The surface this nanobody covered was rich in aromatic side chains: tryptophans and tyrosines from a loop and neighbouring helices, with leucines among them and acidic residues nearby. It belonged to a gamma-glutamylcyclotransferase AIG2-like domain-containing protein from Cytophagales. All structures and binding changes described here came from computer prediction, with nothing measured at the bench.

Target sequence: MLKNARVVKEGIWLNGFSLYSAGWYPLAVRDAAAKIIGDVVMVPDAIWPQLDAYEGEDYKRVYLEQEGVWIYLFRHDPTAFPKIAAGDWLTWWAQQ

Starting nanobody: EVQLVESGGGLVQAGGSLRLSCVASGIKFLSFLMAWYRQPPGNERDWVATIYKRLPFYADSVKGRFTVSRDNAKNTLYLQMNSLEPEDTATYYCWDGVRRIWGQGTLVTVSS

The predicted pose of the binder on its target:
């Protein structure tokens, strides 16, 4: 079903979140003073149970009504992980 | 600059196996979202498999025969293709879904 998983919006900014690095992928948490950039992809409805099970107890899936998108948010204290101050994974990762 | 280079394609008889590799250069780690696509001769590019972090997904036509995997230490994405059929003949492409870049492709020809 992933043939229907495609980018529908590129490079949008979401206010109210900050990013941290888990090494080879980012973590997002709420942070009223920050913003993050990312792409919006369409995900087939049939794969949500498998994604939710995989993300597990460490993340929760939250609907952002204003933007009309879902996001996985890290449930735990992120401060043990390096913070990505600009909220831009690709730029930060290219500098490592 | 970031580049994806596929290899491991070739000619194989039906029922055989091949392992494709996609090596990423110019980056520290493979992106957390990687995929394989294929383009049969004279046709459009079709999705084959995706790996999200370590979770794989497959097109129905390849389930049980193909396995996608990643080796982050080697910056390499793999596609193990078993029980190959002539209909699997295509140019196979690696795709980085975060950077939105494609490799150059590797040709797989399956003869009967």

Residues are numbered sequentially along each chain, without an antibody numbering scheme. Each step made one mutation in the best design so far and was judged against that design.

The first step, Arg54Tyr in the nanobody's CDR2, left predicted binding about the same. Both side chains packed on the target's Trp24, and the hydrogen bond to the target's Tyr54 survived, as a bond made through the backbone often does. Arginine stayed.

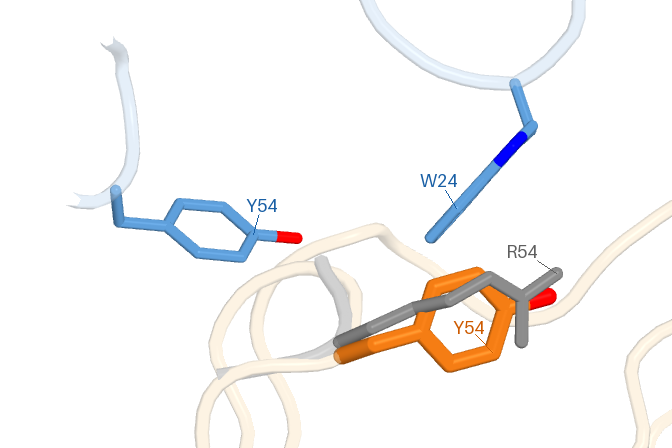
Arg54Tyr beside the target's Trp24 and Tyr54, with the old side chain in gray, the new one in orange and target residues in blue. Here and below, any dashes link polar atoms that lie close in one sampled model; some don't hold up in repeat predictions, and the text doesn't count them.

Arg54Phe also made no real difference to predicted binding and was set aside. It kept the same contacts, suggesting that arginine's charge mattered little here and that any of these flat-ended side chains could lie against the target's Trp24.

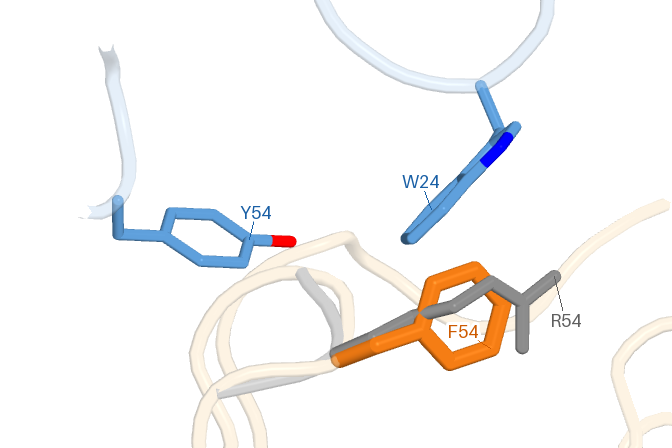
Arg54Phe with the target's Trp24 and Tyr54.

Ser31Val, in CDR1, was predicted to weaken binding. Serine had rested against the target's Trp93, whereas the valine variant could not be placed on the target reliably. Its branched side chain may have been too bulky, though there were no trustworthy contacts to check.

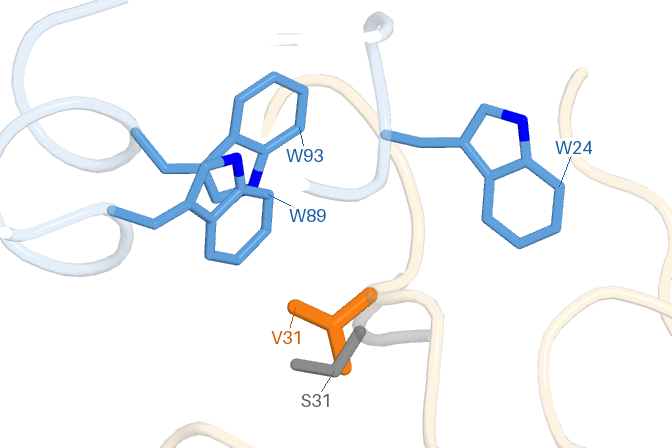
Ser31Val near the target's Trp24, Trp89 and Trp93.

Next door, Phe32Gly was predicted to weaken binding too. The phenylalanine had packed against the target's Trp24, Tyr25 and Pro26, and without it the model found no convincing arrangement. Glycine presumably left that ring-lined spot empty.

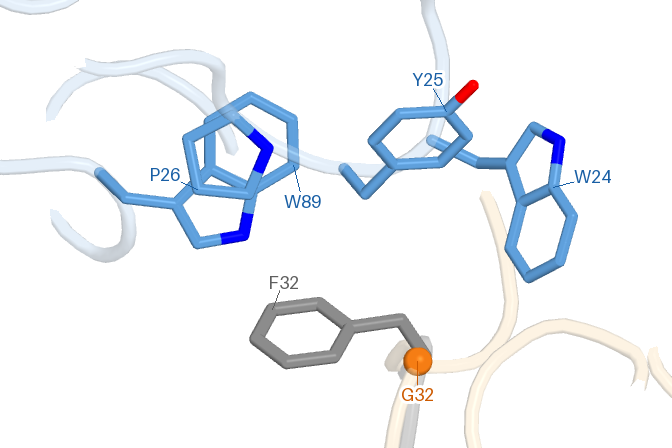
Phe32Gly, laid onto the earlier design's pose, with the target's Trp24, Tyr25, Pro26 and Trp89.

With Phe32Leu, predicted binding again weakened. The complex was once more too uncertain to read, hinting that a hydrophobic side chain alone could not replace the ring.

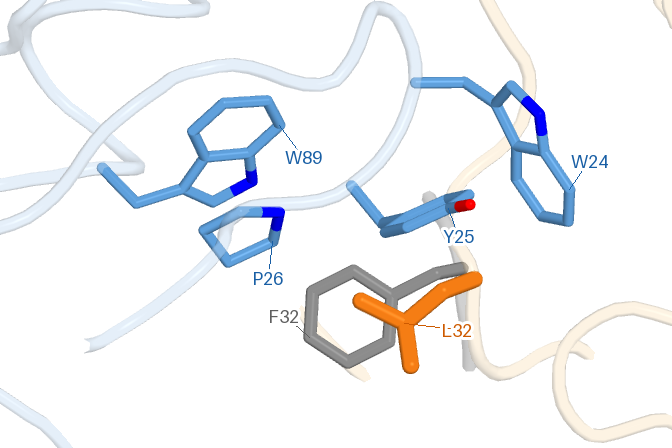
Phe32Leu among the target's Trp24, Tyr25, Pro26 and Trp89.

Phe29Lys, also in CDR1, was predicted to strengthen binding and was carried forward. Phenylalanine had touched the target's Trp24 and Trp93, while lysine kept only Trp93, a ring that can accommodate its long chain and positive tip. The nanobody's Ser31 gained a hydrogen bond to Trp93, and its Phe32 reached the target's Trp89. Meanwhile, nanobody residues Trp47 and Phe57 lost the target's Leu2, and Val98 lost its Leu90. The benefit may have come from CDR1 settling differently.

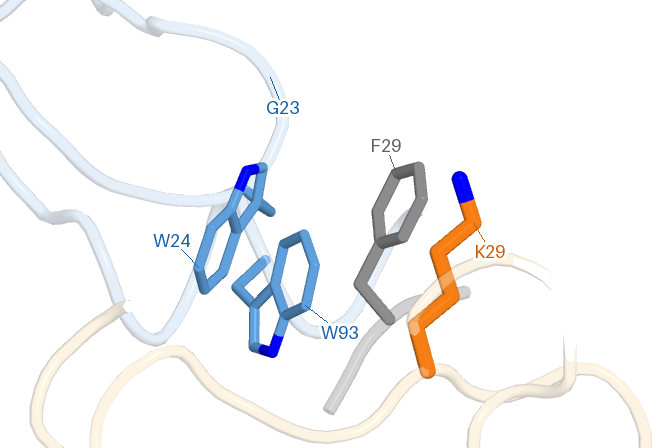
Phe29Lys near the target's Gly23, Trp24 and Trp93.

In CDR3, Arg99Phe strengthened predicted binding and joined the best design so far. Arginine had packed only on the target's Trp93, but phenylalanine also covered Leu90 and Ala94 on the same helix. The nanobody's neighbouring Val98 picked up the target's Trp89 and Leu90. An uncharged ring seemed the better match for this greasy helix face.

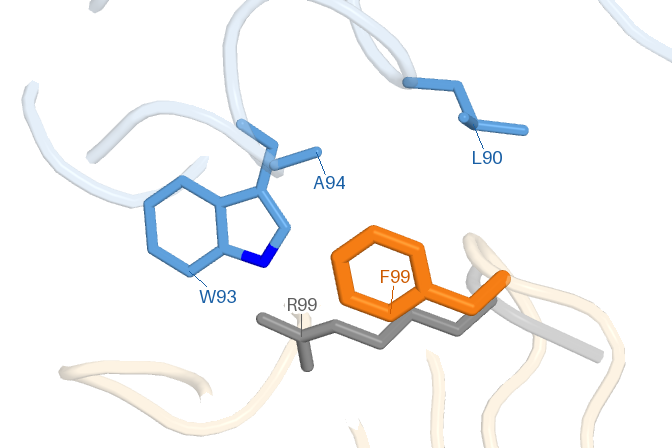
Arg99Phe against the target's Leu90, Trp93 and Ala94.

Back in CDR2, Lys53Ile was predicted to weaken binding. Isoleucine preserved the packing on the target's Trp24, Tyr25 and Tyr54 but could not form lysine's salt bridge with Glu55. The missing charge pair was the likely cost, and lysine stayed.

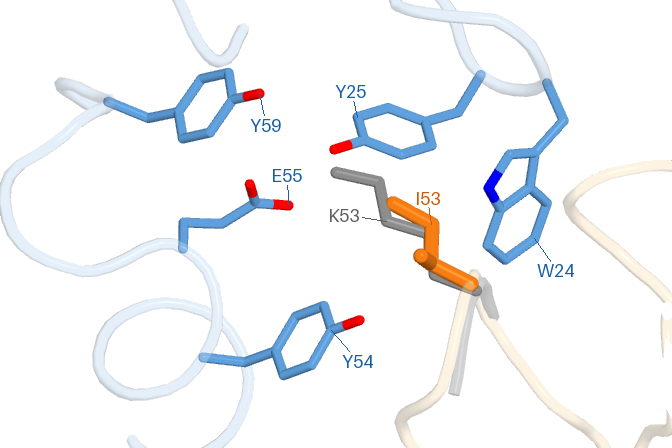
Lys53Ile with the target's Trp24, Tyr25, Tyr54, Glu55 and Tyr59.

Predicted binding strengthened with Thr50Met, and this CDR2 mutation was kept. By then threonine had no consistent contact with the target, whereas the longer, flexible methionine reached its Ala5. The nanobody's framework joined in: Tyr37 hydrogen-bonded to the backbone of Ala5, and Trp47 packed on the target's Ala5 and Pro44. The gain plausibly reflected a closer fit along this whole edge.

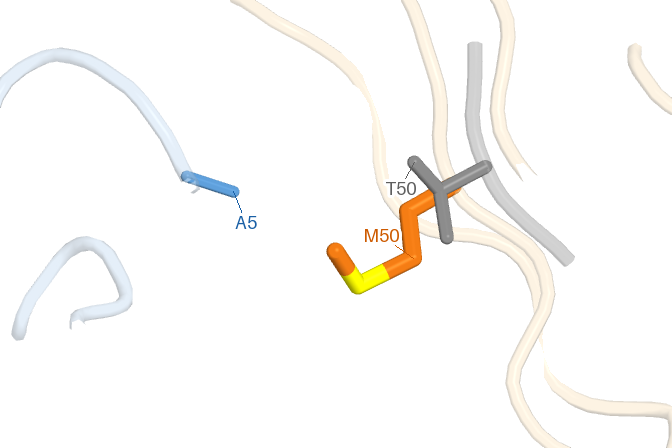
Thr50Met beside the target's Ala5.

Leu55Ile, in the same loop, was predicted to weaken binding. Leucine had lain against the target's Leu51 and Tyr54, and isoleucine held only Tyr54. The two are equal in size, so branching closer to the backbone probably spoiled the fit.

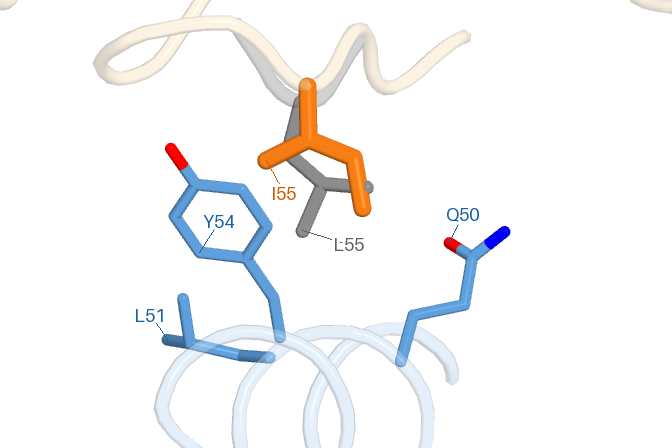
Leu55Ile near the target's Gln50, Leu51 and Tyr54.

The prediction for Tyr52Leu, another CDR2 mutation, was weaker binding. Tyrosine had packed on the target's Leu51, Tyr54 and Glu55 and hydrogen-bonded to that glutamate. Leucine, with neither ring nor hydroxyl, retained only Leu51.

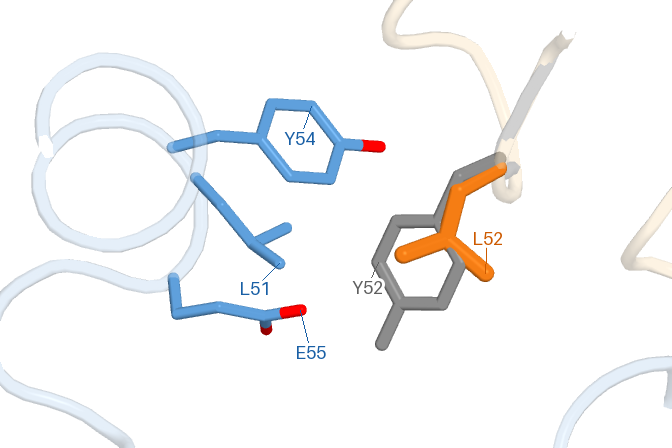
Tyr52Leu facing the target's Leu51, Tyr54 and Glu55.

Tyr52Gly was predicted to weaken binding sharply. With the side chain gone, no dependable binding position emerged. Together with the leucine result, this suggested that the tyrosine anchored CDR2 on the target's helix.

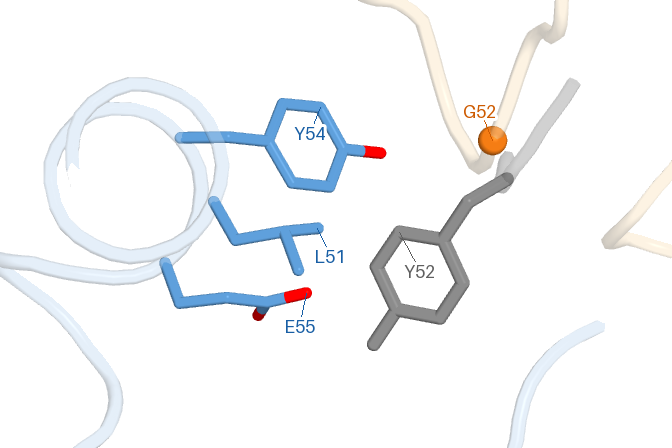
Tyr52Gly with the target's Leu51, Tyr54 and Glu55.

Phe57Leu, further along CDR2, was predicted to strengthen binding and became part of the best design so far. Phenylalanine had touched the target's Ile47, Gln50 and Leu51, and leucine kept just the first two. A smaller side chain may have sat more comfortably, but the contacts did not explain the gain.

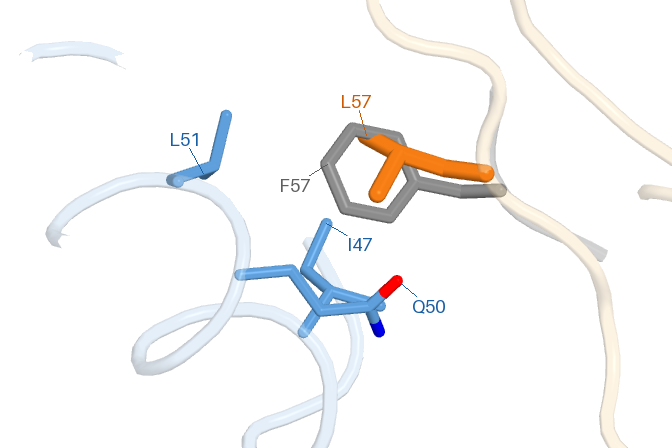
Phe57Leu alongside the target's Ile47, Gln50 and Leu51.

Phe32Leu, now made in this updated design, weakened predicted binding by a large margin. Leucine still met the target's Trp24, Tyr25 and Trp89 but missed Pro26, and the nanobody's Val98 lost its contact with Trp89. Rings stack well against proline, which may be part of what phenylalanine offered.

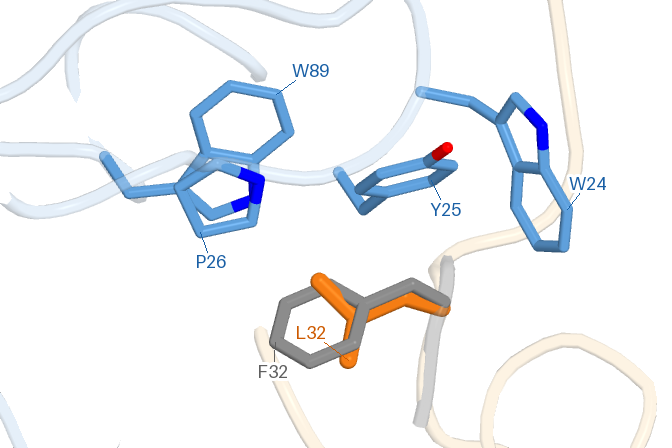
Phe32Leu in the updated design, with the target's Trp24, Tyr25, Pro26 and Trp89.

Phe32Val was also predicted to weaken binding. The shorter valine reached the target's Trp24 and Tyr25 but neither Pro26 nor Trp89. That fitted a need for a broad ring, although the contacts left unexplained why valine cost less than leucine.

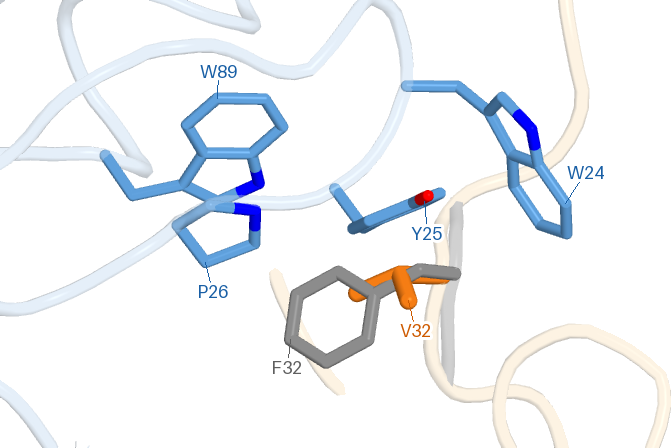
Phe32Val among the target's Trp24, Tyr25, Pro26 and Trp89.

Pro56Ser, in CDR2, left predicted binding essentially unchanged and was not kept. Both residues only grazed the target's Gln50. The nanobody's Arg54 gained packing on the target's Tyr54, with no evident benefit.

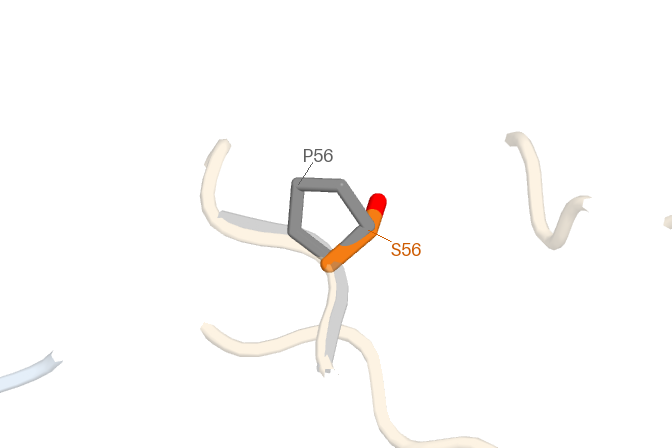
Pro56Ser, with no target residue close enough to be drawn.

The best design overall carried Phe29Lys, Thr50Met, Phe57Leu and Arg99Phe. It was predicted to bind far more strongly than the starting nanobody, and its interface was modelled with confidence.

Final nanobody: EVQLVESGGGLVQAGGSLRLSCVASGIKKLSFLMAWYRQPPGNERDWVAMIYKRLPLYADSVKGRFTVSRDNAKNTLYLQMNSLEPEDTATYYCWDGVFRIWGQGTLVTVSS

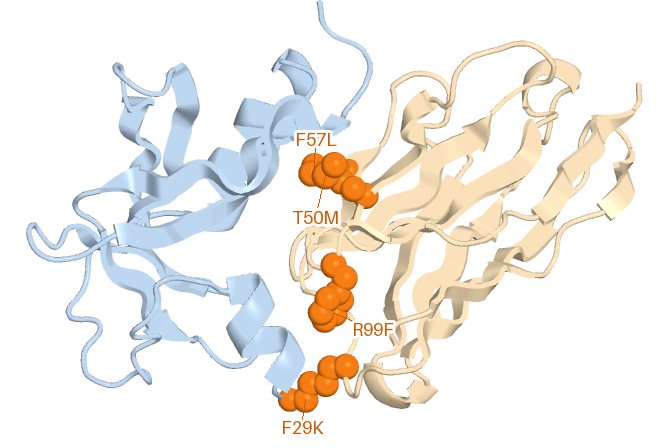
The whole final complex, with the target in pale blue, the nanobody in pale orange and the side chains that differ from the start as orange spheres.

For this target, the predictions favored aromatic side chains at three nanobody positions: Phe32 against the target's Trp24, Tyr25, Pro26 and Trp89, Tyr52 against its Leu51, Tyr54 and Glu55, and Phe99 on its Leu90, Trp93 and Ala94. They also favored a positive charge at nanobody position 53 to pair with the target's Glu55. Around these anchors, the preferred nanobody residues were lysine at 29 and a small serine at 31 beside the target's Trp93, methionine at 50 near its Ala5, and leucines at 55 and 57 along its helix. Nanobody positions 54 and 56 tolerated the replacements tried.

The changes to avoid, by these predictions, were removing the nanobody's ring at 32 or 52, giving up the salt bridge at 53, and putting a side chain that branches near the backbone at 31 or 55. Nor was a ring always the answer on this aromatic surface, since the predictions preferred lysine at 29 and leucine at 57 to phenylalanine.